# Substitutions in a minibinder against a DUF3297 family protein

The starting design was a helical minibinder of 94 residues, set against a DUF3297 family protein from Pseudoduganella. All structures and binding outcomes here were computed, not measured.

Target sequence: MNDTTQRPELPDHLSTDPRSSFHVPAVFEHDIGILFNDKERFDVSEYCISEGWIKVPAGKSLDRKGQPMLIKLKGKVEAFYK

Starting design: SKRKRRAVRLQLEFVLEVMEKNYAKSEKQAKEYKKAAKDLPNQVEVEGEEDYEQLMSENFFVFLGELVANQADVKIDENIFEKAYKEFMKKVNQ

Backbone model:
Amino acid sequence: MNDTTQRPELPDHLSTDPRSSFHVPAVFEHDIGILFNDKERFDVSEYCISEGWIKVPAGKSLDRKGQPMLIKLKGKVEAFYK
Amino acid sequence: SKRKRRAVRLQLEFVLEVMEKNYAKSEKQAKEYKKAAKDLPNQVEVEGEEDYEQLMSENFFVFLGELVANQADVKIDENIFEKAYKEFMKKVNQ
């Protein structure tokens, strides 16, 4: 898809949810890596670098509505293109 | 809420105790587990409308165990945390 398009700068705040105001479709045309506390994670649904957190599904846990429970983890966040 | 944060903290402390007692091969390694995971209770933030029963569920306990193991860079079988959950709940219900 990105044969001639420059990769956009990775935003400070990014969500995988297409309905989020923090979703940037052009970014997801590329492979992205996320480091949390200097270790790569592959289950990140949303991050904010300046505020220092990621959101991840809590394994098999469900919330009151039966949807995957999301947990915010506070720490150092880095994002990069692979 | 204070009750929800205490529930998370209590489970994480029990998970760390299980890891130290059962998977540390030396006192040095036990200190490494504790150091790597010492801030996790303060780093985990529950957002949303989860109630106490959902936070005290086996699935959530196993998630917390896997989170600690991952932070400590240790591979631990999920079945170990499932067994530990039963012991945790026995202790809480005394």

Binder Gln43 and Glu45 formed backbone hydrogen bonds with a target strand, at Lys74 and Lys72 respectively. From the binder's fourth helix, Phe60, Phe63 and Leu67 covered the target's nonpolar Val56, Ala58, Met69, Ile71 and Leu73. Around this patch, acidic binder residues paired with target lysines.

Each step altered the parent sequence, meaning the best design up to that point, and was compared with it. Substitutions always refer to the binder.

## Step 1: E50I

E50I replaced a loop glutamate that rested against target Met69. The variant's predicted affinity was higher than that of the starting design, and it became the parent sequence. Ile50 touched both Met69 and Ile71 of the target, while binder Glu47 lost its salt bridge to target Lys55. A hydrocarbon side chain probably suited these nonpolar surroundings better than a carboxylate, which is costly to withdraw from water.

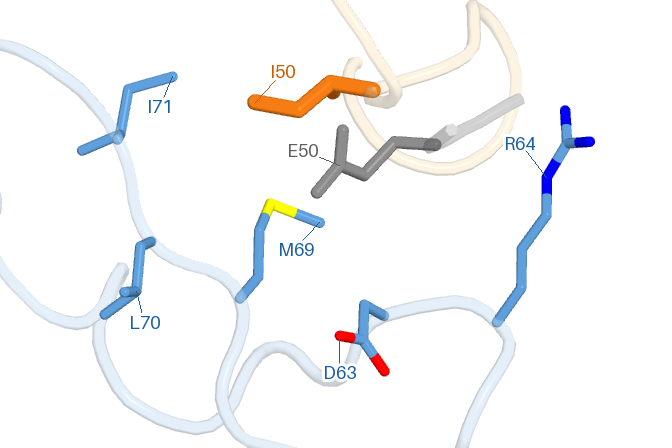
E50I, with the old side chain in gray, the new in orange, and target Asp63, Arg64, Met69, Leu70 and Ile71 in blue. The close-ups each come from a single predicted structure, whose polar contacts are dashed; the text goes by what most predictions agree on, which may be fewer bonds.

## Step 2: Q43Y and E66Q

Q43Y changed the helix 2 glutamine whose backbone paired with target Lys74, and E66Q a helix 4 glutamate that grazed target Gly59. Together they produced looser predicted binding than the parent sequence and were dropped. Tyr43 kept the backbone bond and leaned on target Phe36, Leu73 and Lys74, while Gln66 had no lasting partner. Binder Ile50 and Phe60 slipped off target Ile71 and Ala58 respectively, which may have offset the added packing.

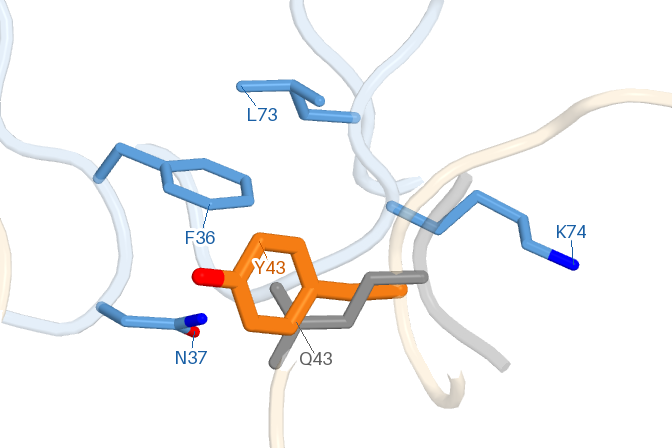
Q43Y beside target Phe36, Asn37, Leu73 and Lys74.

## Step 3: I50Y and N59S

I50Y replaced the isoleucine lying on target Met69 and Ile71, and N59S shortened a helix 4 asparagine that met target Lys60 and Ser61. The pair was computed to be strongly unfavorable for binding and was discarded. Tyr50 added packing and a hydrogen bond at target Leu70, but Ser59 reached only Ser61, and binder Glu78 lost its salt bridge to target Lys60. Either the ring's bulk or the weaker hold on Lys60 could have been responsible.

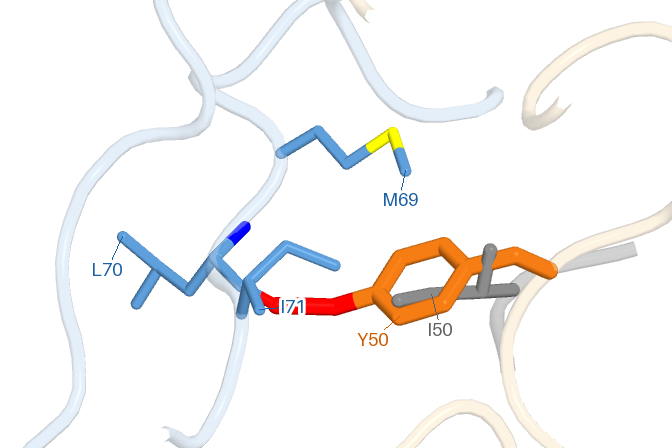
I50Y beside target Met69, Leu70 and Ile71.

## Step 4: Q43F

Q43F, on its own, replaced the glutamine backbone-bonded to target Lys74. In short, the prediction was much worse binding, so the parent sequence stood. Phe43 retained that bond and lay against target Phe36 and Lys74, yet binder Ile50 and Glu78 parted from target Ile71 and Lys60 respectively. Accommodating a ring here may have shifted the binder at the expense of contacts elsewhere.

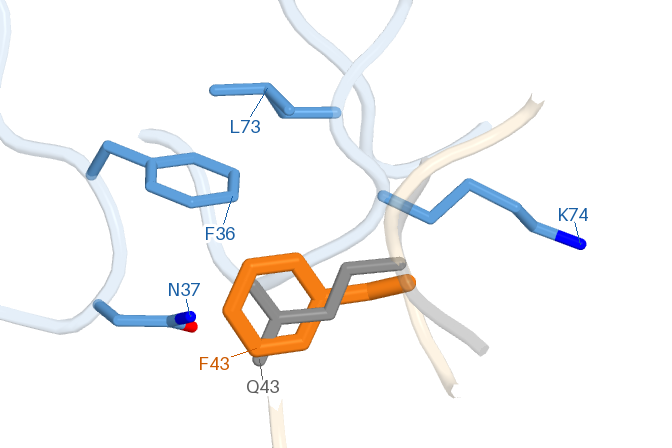
Q43F with target Phe36, Asn37, Leu73 and Lys74.

## Step 5: Q43W and F63L

Q43W changed the same glutamine, and F63L replaced a helix 4 ring seated on target Val56, Ala58, Gly59 and Ile71. In the model, the pair appeared highly detrimental to binding and was not kept. Trp43 met target Phe36, Leu73 and Lys74, whereas Leu63 retained only Ala58 and Ile71. Leucine probably covered the patch less well, but an aromatic residue at binder position 43 had already been costly alone.

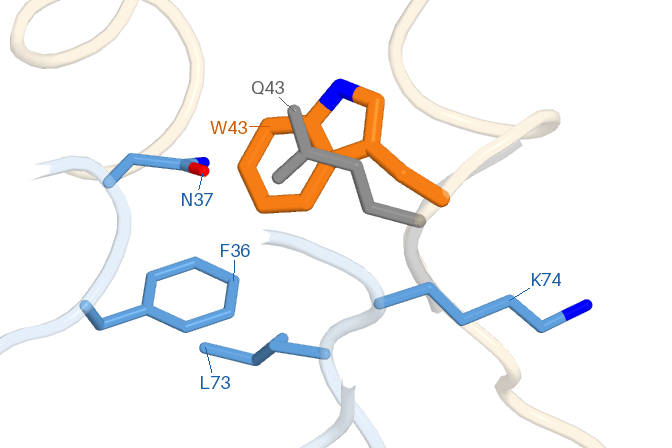
Q43W near target Phe36, Asn37, Leu73 and Lys74.

## Step 6: L16A and V44I

L16A trimmed a helix 1 leucine with no stable target contact, and V44I enlarged a loop valine touching target Ile71. Modelled affinity was higher than that of the parent sequence, and both were carried forward. Ile44 still touched target Ile71, though binder Ile50 no longer did, and Ala16 stayed off the interface. The extra carbon may have improved the fit, or alanine may have let the helices settle differently; the contacts did not distinguish these.

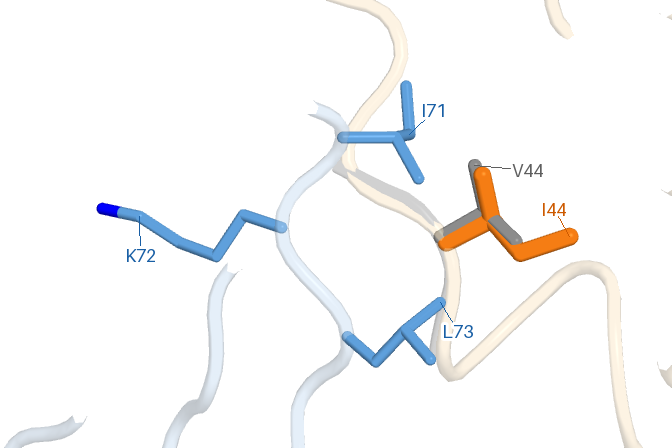
V44I beside target Ile71, Lys72 and Leu73.

## Step 7: D51Y

D51Y replaced a loop aspartate that only brushed target Arg64. It produced roughly equivalent predicted binding, leaving the parent sequence in place. Tyr51 lay against that arginine and hydrogen-bonded to it. Such contacts may have done little more than repay the cost of restraining a flexible, hydrated side chain.

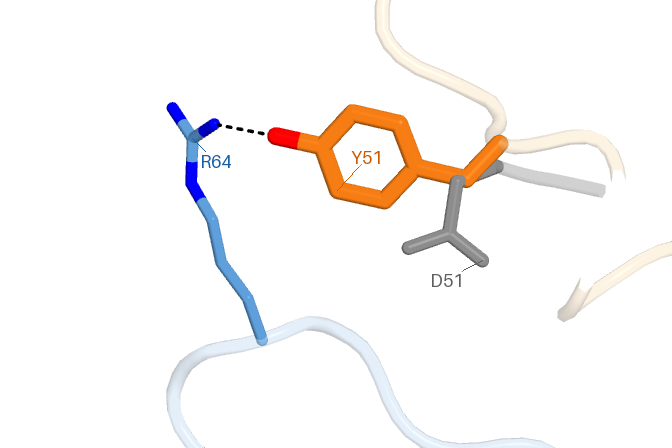
D51Y beside target Arg64.

## Step 8: Q54R and N59E

Q54R changed a helix 3 glutamine that hydrogen-bonded to the backbone of target Leu62 and touched Met69. N59E changed the asparagine against target Lys60 and Ser61. The combination was predicted to be unfavorable for binding and was set aside. Arg54 preserved the glutamine's contacts, but Glu59 merely skimmed target Ser61 and formed no salt bridge with Lys60. A poorer fit along that target loop was a plausible cause.

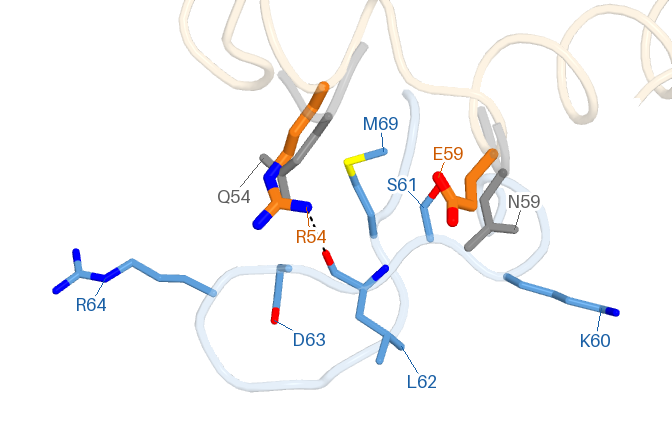
Q54R and N59E with the target loop from Lys60 to Arg64, and target Met69.

## Step 9: E78Y

E78Y replaced the helix 5 glutamate that formed a salt bridge with target Lys60. The computed verdict was likely worse binding, so glutamate stayed. Tyr78 found no steady hold on the target, which suggested that the charge pair had been useful.

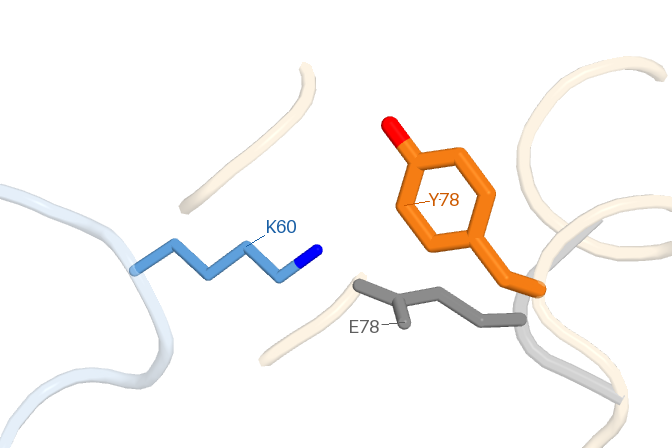
E78Y near target Lys60.

## Step 10: E82K

E82K reversed the charge of another helix 5 glutamate, one without a regular target partner. It appeared inconsequential for predicted binding and was not adopted. Lys82 had no partner either, and presumably lay too far away for its charge to matter.

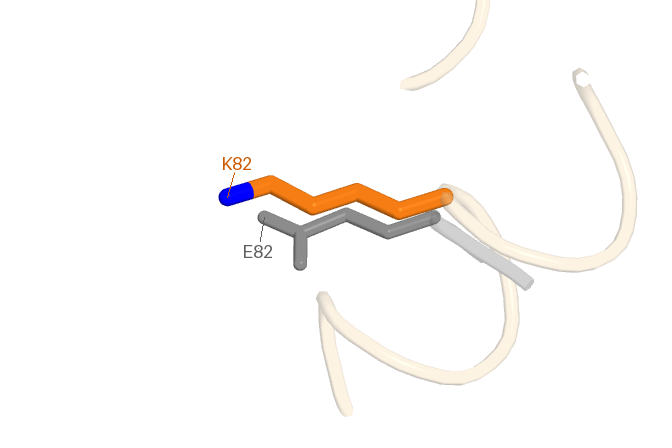
E82K, with no target residue close enough to draw.

## Step 11: F60N and N70Y

In helix 4, F60N removed a ring resting on target Ala58, and N70Y replaced an asparagine against target Lys39. The variant's predicted affinity was far lower than that of the parent sequence, and it was rejected. Asn60 scarcely reached target Ser61, while Tyr70 engaged target Lys39, Arg41 and the backbone of Glu40. Losing nonpolar cover at binder position 60 seemed the likelier cause, although neither substitution was tried alone.

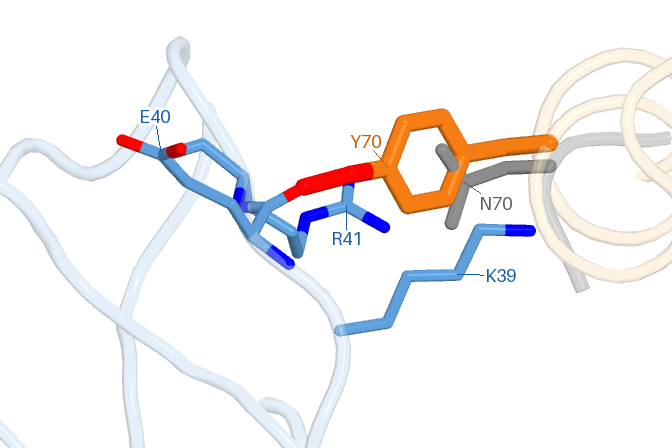
N70Y beside target Lys39, Glu40 and Arg41.

## Step 12: N59R and F63D

N59R replaced the asparagine beside target Lys60 and Ser61, and F63D the ring on target Val56, Ala58, Gly59 and Ile71. They produced much looser modelled binding, and neither was kept. Arg59 brought a positive charge close to target Lys60. Asp63 hydrogen-bonded to target Lys60 and Ser61 but abandoned Val56 and Ile71. The new polar bonds probably could not make up for charge repulsion and lost hydrophobic packing.

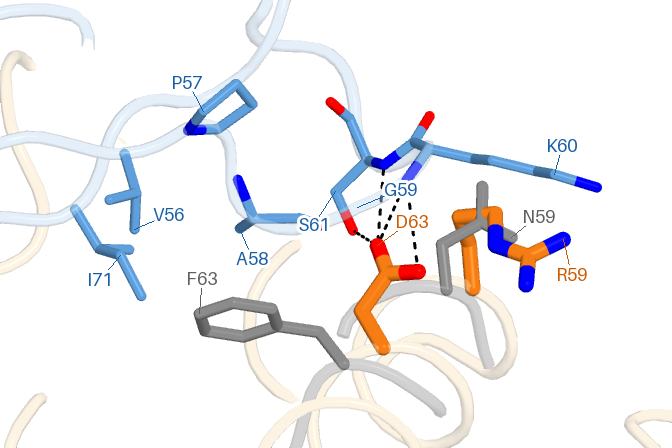
F63D and N59R with target Val56 through Ser61, and target Ile71.

## Step 13: E45D and L67R

E45D shortened a loop glutamate that paired its backbone with target Lys72 and its charge with Lys74. L67R replaced the helix 4 leucine on target Leu73. The pair was strongly unfavorable for computed binding and was dropped. Asp45 kept the backbone bond but lost the salt bridge. Arg67 left Leu73 for a salt bridge with the target's Asp43, close to the like charge of target Arg41. Shorter reach, repulsion and lost packing may all have contributed.

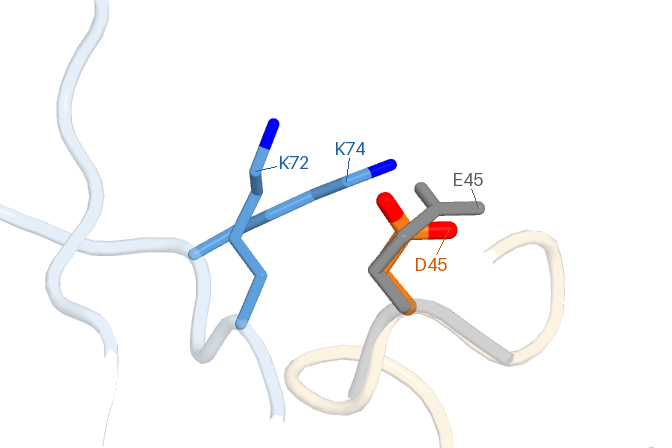
E45D beside target Lys72 and Lys74.

## Step 14: R9E and G48P

R9E reversed a charge in helix 1, and G48P replaced a loop glycine; neither original residue held a steady target contact. In brief, the model pointed to better binding, and both entered the parent sequence. The new residues also stayed clear of the target. Binder Phe60 took over from Ile44 on target Ile71, and binder Glu45 lost its salt bridge, so the contacts offered no clear explanation. Proline may have stiffened the binding loop, or added negative charge may have suited the lysine-rich site.

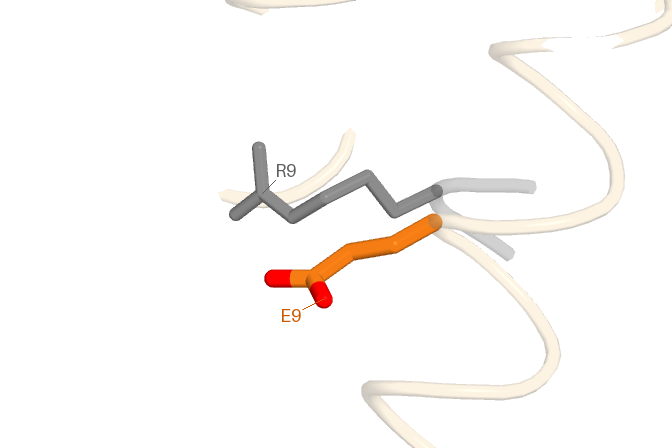
R9E, with no target residue near enough to show.

## Step 15: Q43D and E47Y

Q43D changed the glutamine backbone-paired with target Lys74, and E47Y a loop glutamate salt-bridged to target Lys72. The pair appeared detrimental to predicted binding and was not retained. Asp43 preserved the backbone bond, while Tyr47 rested on target Lys72 and hydrogen-bonded to Lys55. These contacts may have been a poor exchange for the salt bridge, though a cost from Asp43 could not be excluded.

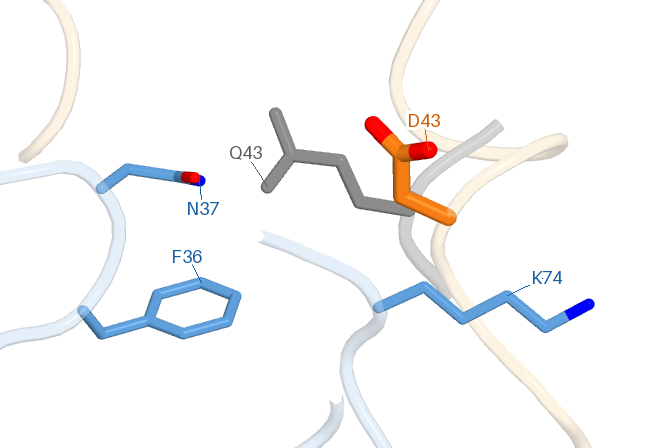
Q43D beside target Phe36, Asn37 and Lys74.

## Step 16: N42D

N42D replaced a helix 2 asparagine at the fringe of target Lys74. Computed affinity seemed about the same, and the parent sequence was unchanged. Asp42 remained just as marginal, probably too distant from the lysine for a useful charge pair.

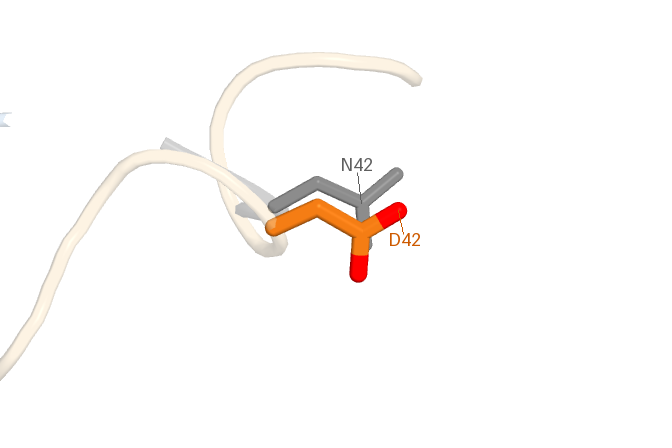
N42D, with no target residue within drawing range.

## Step 17: E47P and N59D

E47P replaced the glutamate paired with target Lys72, and N59D the asparagine against target Lys60 and Ser61. They produced looser predicted binding than the parent sequence and were left out. Pro47 touched target Ile71, and Asp59 hydrogen-bonded to target Lys60 and Ser61. However, the salt bridges to target Lys72 and Lys60 disappeared, as did binder Gln54's bond to target Leu62. Those losses likely outweighed the gains.

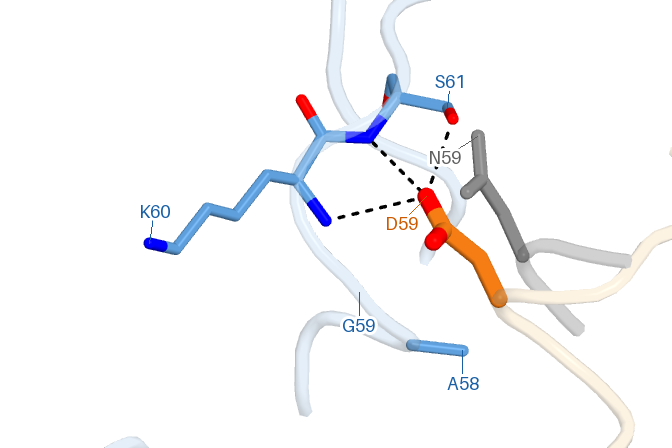
N59D beside target Ala58, Gly59, Lys60 and Ser61.

## The resulting design

The best design, reached in step 14, carried R9E, L16A, V44I, G48P and E50I. It was predicted to bind far better than the starting design, and its interface was modelled with confidence.

Final sequence: SKRKRRAVELQLEFVAEVMEKNYAKSEKQAKEYKKAAKDLPNQIEVEPEIDYEQLMSENFFVFLGELVANQADVKIDENIFEKAYKEFMKKVNQ

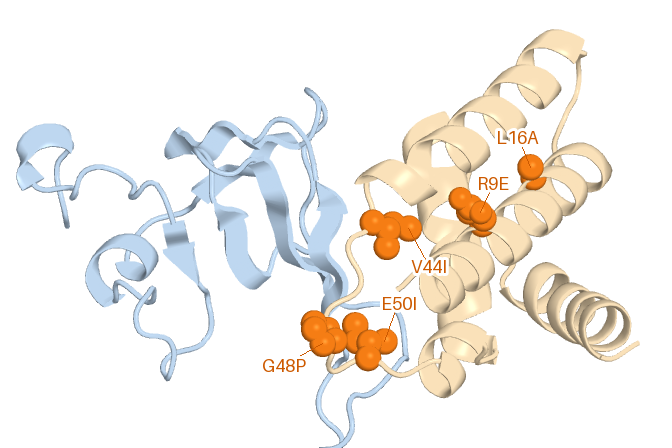
The final complex, with the target in pale blue, the binder in pale orange, and side chains that differ from the start as orange spheres.

## What this target wants from a binder

The predictions favored a nonpolar center, with binder Phe60, Phe63 and Leu67 over target Val56, Ala58, Met69, Ile71 and Leu73. Every variant that shrank one of these three or made it polar fared far worse, although each carried a second substitution. Beside target Met69, isoleucine was preferred to glutamate at binder position 50, the only gain traced to a single substitution. Ala16 with Ile44, and Glu9 with Pro48, were favored as pairs.

Around that center, the preferred design paired the backbones of binder Gln43 and Glu45 with the target strand, and set neutral, polar Gln54 and Asn59 against the target's Lys60 to Leu62 loop. Binder Glu47, Asp73 and Glu78 met target Lys72, Lys39 and Lys60 respectively, with Glu78 the only one of the three tested alone.

The predictions argued against aromatic residues at binder position 43, charges in the nonpolar center, and giving up the salt bridges of binder Glu47 and Glu78. Extra contacts at the rim, as with binder Tyr51, did not by themselves raise predicted affinity.